Varying a nanobody against a bacterial CRM domain protein

The surface covered by this nanobody lay on a bacterial CRM domain-containing protein and combined helices with neighboring loops. It offered a tryptophan and several leucines, set among aspartates, glutamines and asparagines. All structures and binding outcomes described here were predicted by computer, not measured.

Target sequence: MLTGKQKRFLRAQANVLRPLMQIGKNELTDNFLKQLLPALEKRELIKISILQNTDLTPKQVAQWLVDQNLDLEVPQTIGHSLLVYRPASKEKYQVISKKVQAI

Starting nanobody sequence: QVQLVESGGGLVQAGGSLTLSCVASGRTRIISTTGWFRQAPGKEREFVAAITRITGSTNYADSVKGRFTISRDDAKNTVYLQMNSLKPEETAVYYCAATRALYLDRDAEGYKYWGQGTQVTVSS

In silico complex, binder last:
Amino acid sequence: MLTGKQKRFLRAQANVLRPLMQIGKNELTDNFLKQLLPALEKRELIKISILQNTDLTPKQVAQWLVDQNLDLEVPQTIGHSLLVYRPASKEKYQVISKKVQAI
Amino acid sequence: QVQLVESGGGLVQAGGSLTLSCVASGRTRIISTTGWFRQAPGKEREFVAAITRITGSTNYADSVKGRFTISRDDAKNTVYLQMNSLKPEETAVYYCAATRALYLDRDAEGYKYWGQGTQVTVSS
């Protein structure tokens, strides 16, 4: 569970992130998770954009992600995008998560 | 793991009504879409209705629109199918199905979890 200070740190990282992934109509599926989880393992923090071809809001997408019970956190939803955080399991990828733990 | 258990099937006269229930247990939080399918003897399983948890959106087969209503009670982890004005051709085994995908899939292949089915028999 992230603290408020940890969430603010993660949101500050977002200013330099470009969306790595996009979500369109009918894309919240097992296949999406199969793409998302390896990307999160390597990067730990990803910005996702929501395409205008869907009525889904960032808050609804965040709810779906958290419901998957995969240790996903969503520290920010704003505009048509959201941040997704998952600490890497492999030590070589634990960069952002080590900074988060030090807070 | 998710388990689904249907109930509410039975024998009803044409024009009558039944309510089917689908109770989910296990890791139910991952279920985003729940649907009802039916299969008459010698026929392929066909889509009846589906509902999403997060958005509340519904989808119905054309043959049941206006007569069937799908709904959910999150507190009970239960999805209902209210079937009114039943016709003899709707005699079938009705199956509850669920998936983590957040969209209203009409294809059975999109659903990972299935119940055992409940028999509905509509007599003339």

Residues are numbered sequentially along each chain, not by an antibody scheme. All three of the nanobody's binding loops (CDR1, CDR2 and CDR3) met the target. Each trial made one mutation in the current lead, which at first was the starting nanobody.

1. S32A removed the hydroxyl of a CDR1 serine that hydrogen-bonded to target Trp64. The variant was predicted to bind far worse than the current lead, and it could not be placed reliably on the target. Alanine's side chain cannot form a hydrogen bond, so this small polar contact probably mattered a great deal.

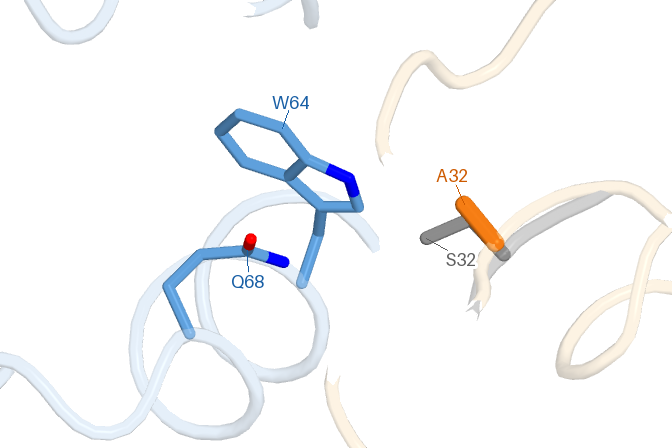
S32A laid onto the earlier design's pose near target Trp64 and Gln68, with the old side chain in gray, the new one in orange and target residues in blue. Dashes in these pictures mark polar contacts in a single prediction; the discussion ignores those that don't recur across predictions.

2. R100K changed a CDR3 arginine that rested against target Asp30 and Leu33, formed a salt bridge with that aspartate, and hydrogen-bonded to target Gln68 and, through its backbone, Trp64. Predicted affinity was far lower, with no dependable binding geometry. Since lysine is also positive, the site likely needed arginine's reach and flat, hydrogen-bonding guanidinium group as well as its charge.

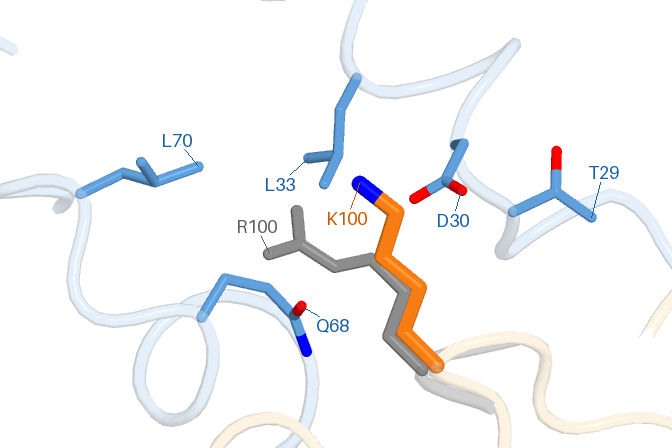
R100K laid onto the earlier design's pose, with target Asp30, Leu33 and Gln68.

3. T55R replaced a CDR2 threonine that only grazed target Leu56 and Gln60. This design underperformed the current lead in silico. The arginine lay against target Asp55 and Leu56 and formed a salt bridge with the aspartate, but binder Arg29 lost its packing against target Asp67. The local gain may have been outweighed by a poorer fit elsewhere.

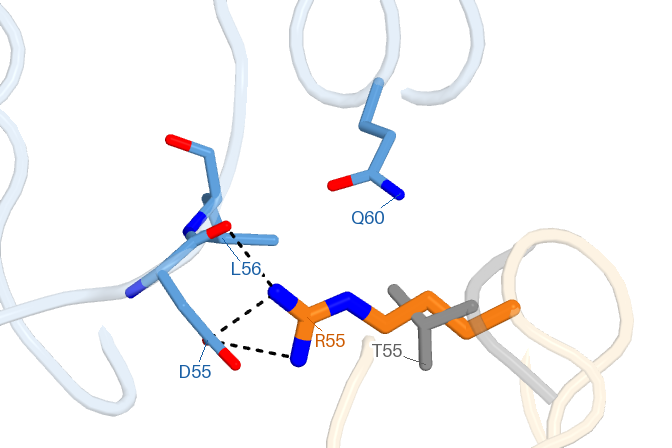
T55R beside target Asp55, Leu56 and Gln60.

4. R53Y put tyrosine in place of the CDR2 arginine that formed a salt bridge with target Asp67. Binding was predicted to be far worse, and the nanobody's placement became uncertain. A neutral ring cannot complement a carboxylate's charge, which suggests that this ion pair helped hold the complex together.

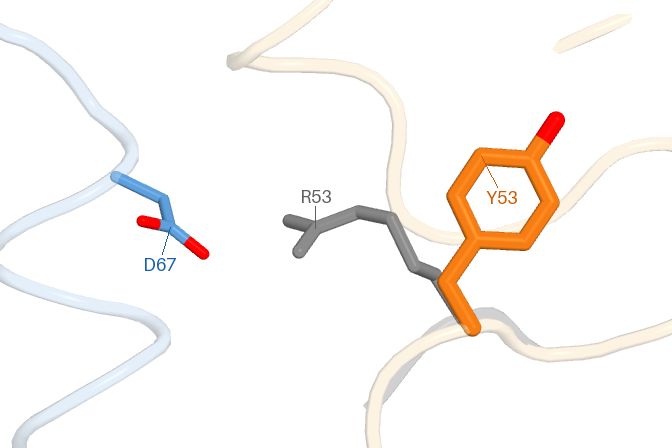
R53Y beside target Asp67.

5. Y103G removed the CDR3 side chain that leaned on target Asn26. The variant had lower predicted affinity than the current lead. Glycine made no lasting contact with the target, and its extra backbone freedom may also have loosened the loop.

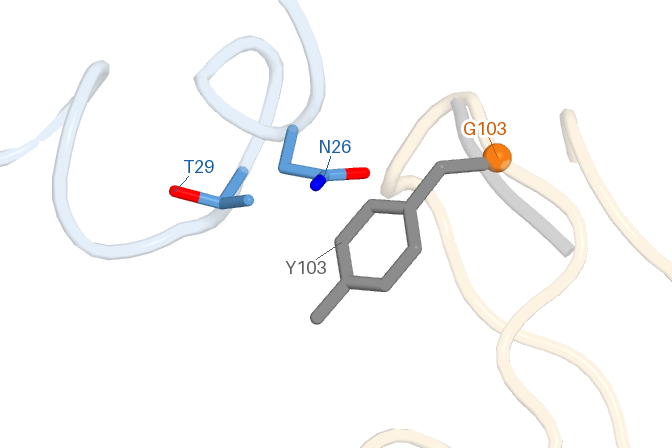
Y103G near target Asn26 and Thr29.

6. A101T enlarged a CDR3 alanine that sat against target Thr29. The resulting nanobody was predicted to bind worse. Threonine touched the same target residue, so the contacts did not explain the decline, although a branched side chain may have been harder to accommodate in this part of the loop.

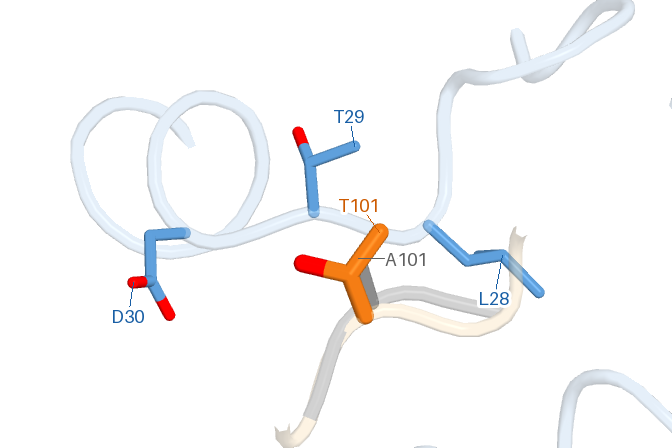
A101T with target Leu28, Thr29 and Asp30.

7. R100P substituted proline for the CDR3 arginine that engaged target Asp30, Leu33, Trp64 and Gln68. It underperformed by a wide margin in silico and gave no trustworthy complex. Proline lacks both the charged side chain and a backbone NH, and it restricts loop shape, so any of these changes could have contributed.

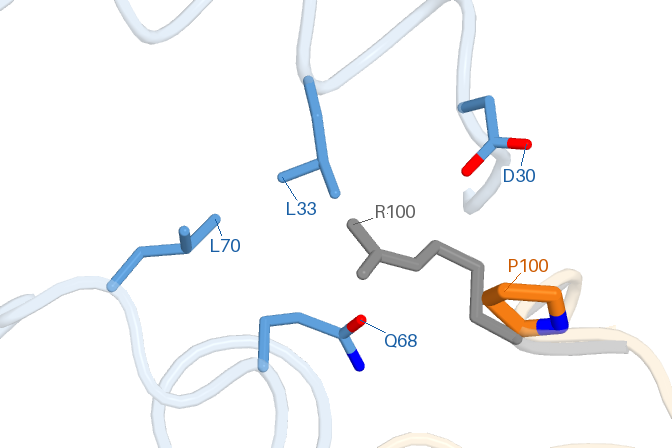
R100P laid onto the earlier design's pose, with target Asp30, Leu33, Gln68 and Leu70.

8. R27V exchanged a CDR1 arginine that had no persistent target contact for valine. Predicted affinity was higher, and the variant became the current lead. Val27 nestled against target Asn69, while binder Arg29 lost its salt bridge to target Asp67. A compact side chain that made contact apparently served better than a long, unengaged one, even at the cost of that ion pair.

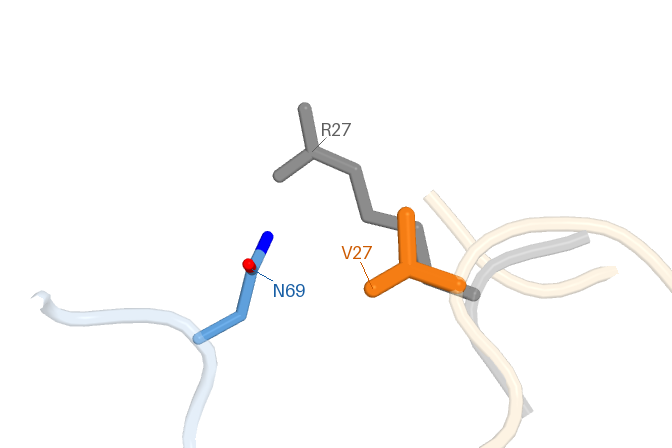
R27V beside target Asn69.

9. R100K, now in the lead carrying Val27, altered the CDR3 arginine that paired with target Asp30 and also met Leu33, Trp64 and Gln68. The variant was predicted to bind far worse and had no well-defined position on the target. As in trial 2, positive charge alone seemed unable to stand in for arginine's network of contacts.

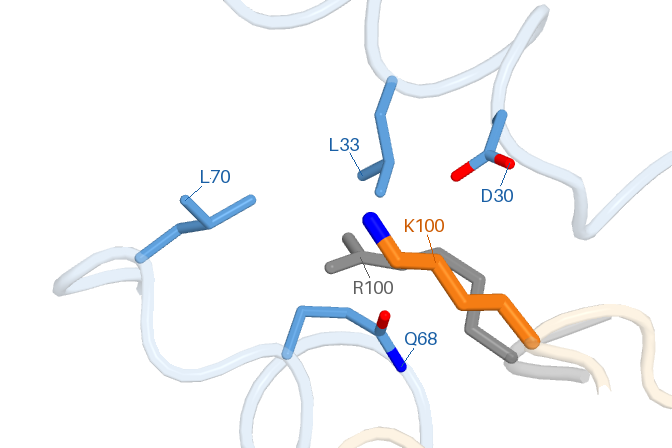
R100K laid onto the earlier design's pose near target Asp30, Leu33, Gln68 and Leu70.

10. S32N introduced an amide where the CDR1 serine hydrogen-bonded to target Trp64. Predicted affinity fell far below that of the current lead, and no reliable binding arrangement emerged. Asparagine can form hydrogen bonds but is larger than serine. Together with the alanine result, this suggested that the position needed both polarity and small size.

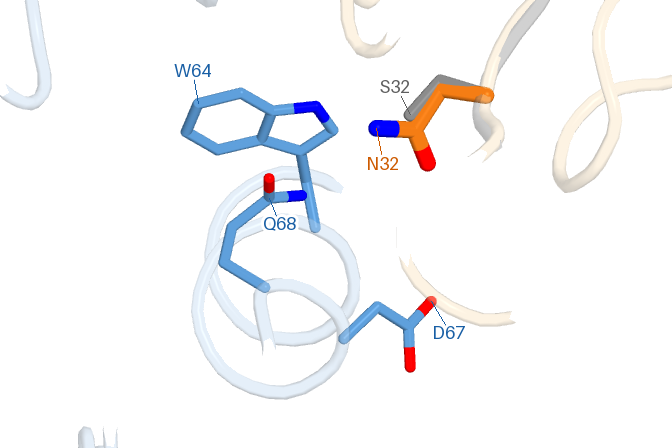
S32N laid onto the earlier design's pose, with target Trp64, Asp67 and Gln68.

11. Y103W placed a larger aromatic group at the CDR3 position that touched target Asn26. In silico, it greatly underperformed the current lead. The complex was too uncertain for new contacts to be assigned, but the broad, rigid indole may have fitted poorly beside this target loop.

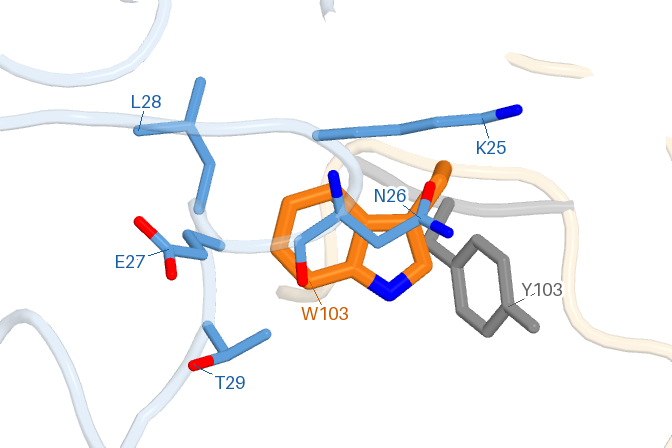
Y103W laid onto the earlier design's pose along target Lys25 to Thr29.

12. I30T swapped the CDR1 isoleucine lying against target Gln68 for a smaller, more polar residue. The design was predicted to bind far worse, and its orientation on the target was unresolved. Both side chains branch near the backbone, so the loss of isoleucine's nonpolar bulk was the likelier cause.

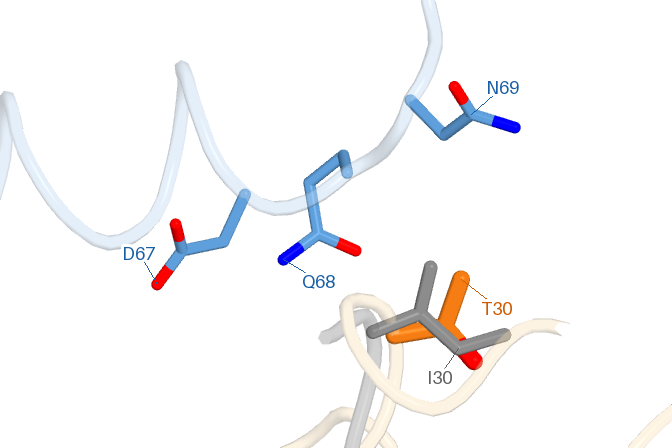
I30T laid onto the earlier design's pose, with target Asp67, Gln68 and Asn69.

13. L102T changed a CDR3 leucine that sat among target Leu28, Leu56 and Trp64 and shared a backbone-to-backbone hydrogen bond with Leu28. Predicted affinity was much lower, with no convincing bound structure. Threonine was probably too short and too polar to fill this hydrophobic patch.

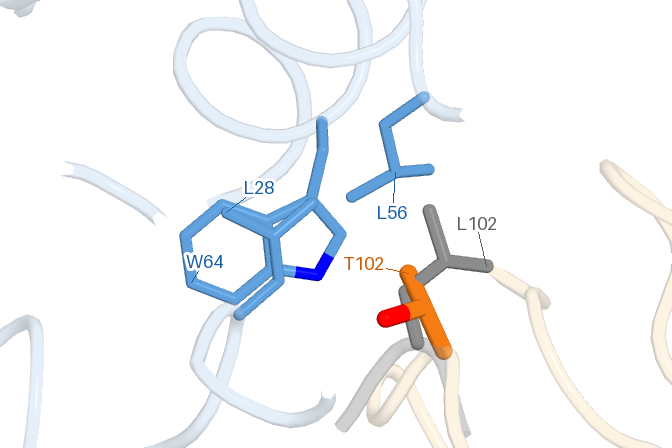
L102T among target Leu28, Leu56 and Trp64.

14. L102I replaced the same leucine, in contact with target Leu28, Leu56 and Trp64, with its isomer. The variant underperformed the current lead in silico. Isoleucine kept those partners and the backbone hydrogen bond, so the contacts alone gave no explanation. Moving the branch closer to the backbone may have made the fit less snug.

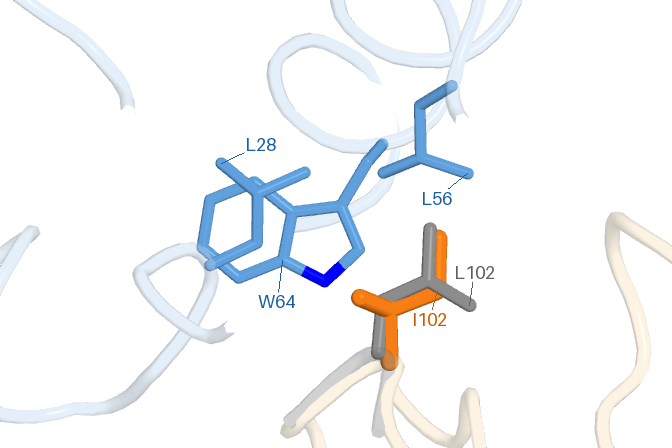
L102I among target Leu28, Leu56 and Trp64.

15. Y103R turned the CDR3 tyrosine next to target Asn26 into arginine. This nanobody was predicted to bind better and became the current lead, carrying Val27 and Arg103. The arginine still rested on target Asn26 and gained no salt bridge, leaving the cause unclear. Perhaps a long, flexible side chain supplied the contact that glycine lacked while adapting more easily than either aromatic residue.

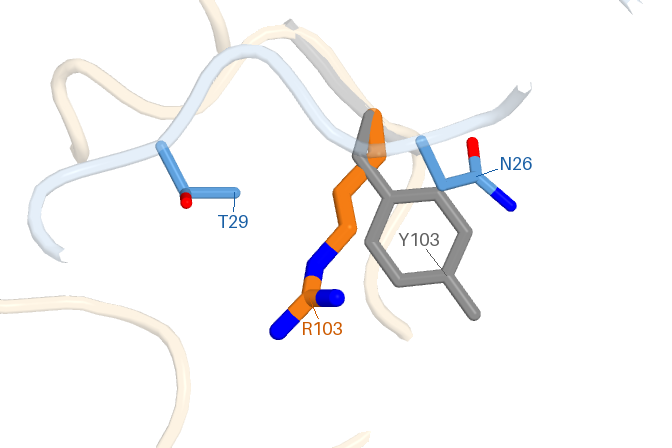
Y103R near target Asn26 and Thr29.

16. I54Y put tyrosine at a CDR2 position where isoleucine lay across target Gln60, Gln63 and Trp64. It outperformed the current lead in silico and was carried forward with Val27 and Arg103. Tyr54 stayed against target Gln63 and Trp64, hydrogen-bonded to Asp67, and used its backbone to hydrogen-bond to Gln60. A ring tipped with a hydroxyl likely suited this helix by combining packing with a polar contact.

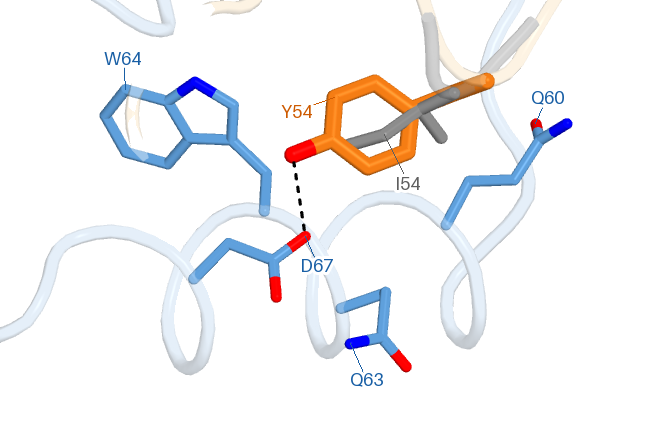
I54Y with target Gln60, Gln63, Trp64 and Asp67.

17. S32N, this time alongside Val27, Tyr54 and Arg103 in the binder, replaced the serine hydrogen-bonded to target Trp64. Predicted affinity was lower than for the current lead. Asn32 touched the tryptophan without the hydrogen bond. Binder Arg100 gained packing against target Gln68 and a hydrogen bond to its backbone, but binder Tyr54 lost its packing against target Trp64 and its hydrogen bonds to Gln60 and Asp67. The larger side chain may have disturbed how CDR2 sat on the helix.

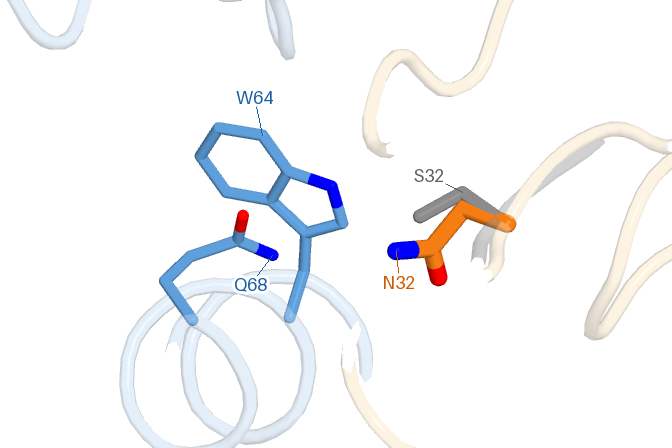
S32N beside target Trp64 and Gln68.

18. A108P introduced proline at a CDR3 alanine that made no consistent contact with the target. Predicted affinity was essentially unchanged, and the current lead was kept. Proline made no stable contact either, so the change was probably tolerated because it lay outside the interface.

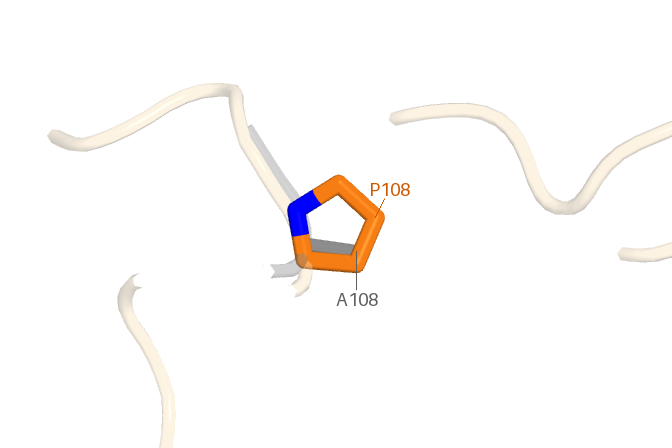
A108P, with no target residue close enough to be drawn.

The best design overall came from trial 16 and combined R27V, I54Y and Y103R. It was predicted to bind far better than the starting nanobody, and its interface was modelled with confidence.

Final nanobody sequence: QVQLVESGGGLVQAGGSLTLSCVASGVTRIISTTGWFRQAPGKEREFVAAITRYTGSTNYADSVKGRFTISRDDAKNTVYLQMNSLKPEETAVYYCAATRALRLDRDAEGYKYWGQGTQVTVSS

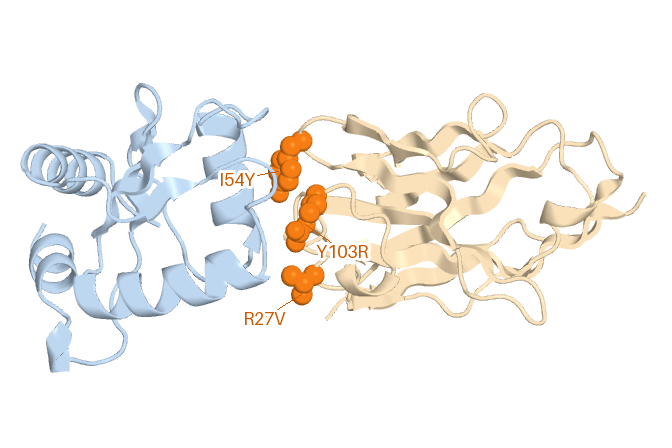
The whole final complex, with the target in pale blue, the binder in pale orange and the side chains that differ from the start as orange spheres.

Against this target, the predictions favored a binder organized around target Trp64. On the binder, that meant a small hydroxyl side chain at position 32 to hydrogen-bond to the tryptophan, leucine at 102 to fill the patch it formed with target Leu28 and Leu56, and arginine at 100 to link target Asp30 and Gln68. Target Asp67 was best met by a positive charge from binder Arg53 and a hydrogen bond from binder Tyr54, which also lay against the tryptophan. Around this core, the preferred binder residues were nonpolar Val27 and Ile30, small Ala101, and long, flexible Arg103.

The predictions argued against removing the charge at binder position 53, putting threonine at 30, 101 or 102, using glycine or tryptophan at 103, placing proline at 100, or adding arginine at 55 despite its new salt bridge. They also disfavored seemingly mild changes in the core, including alanine or asparagine at 32, lysine at 100 and isoleucine at 102, where exact side-chain shape appeared to matter along with chemical class.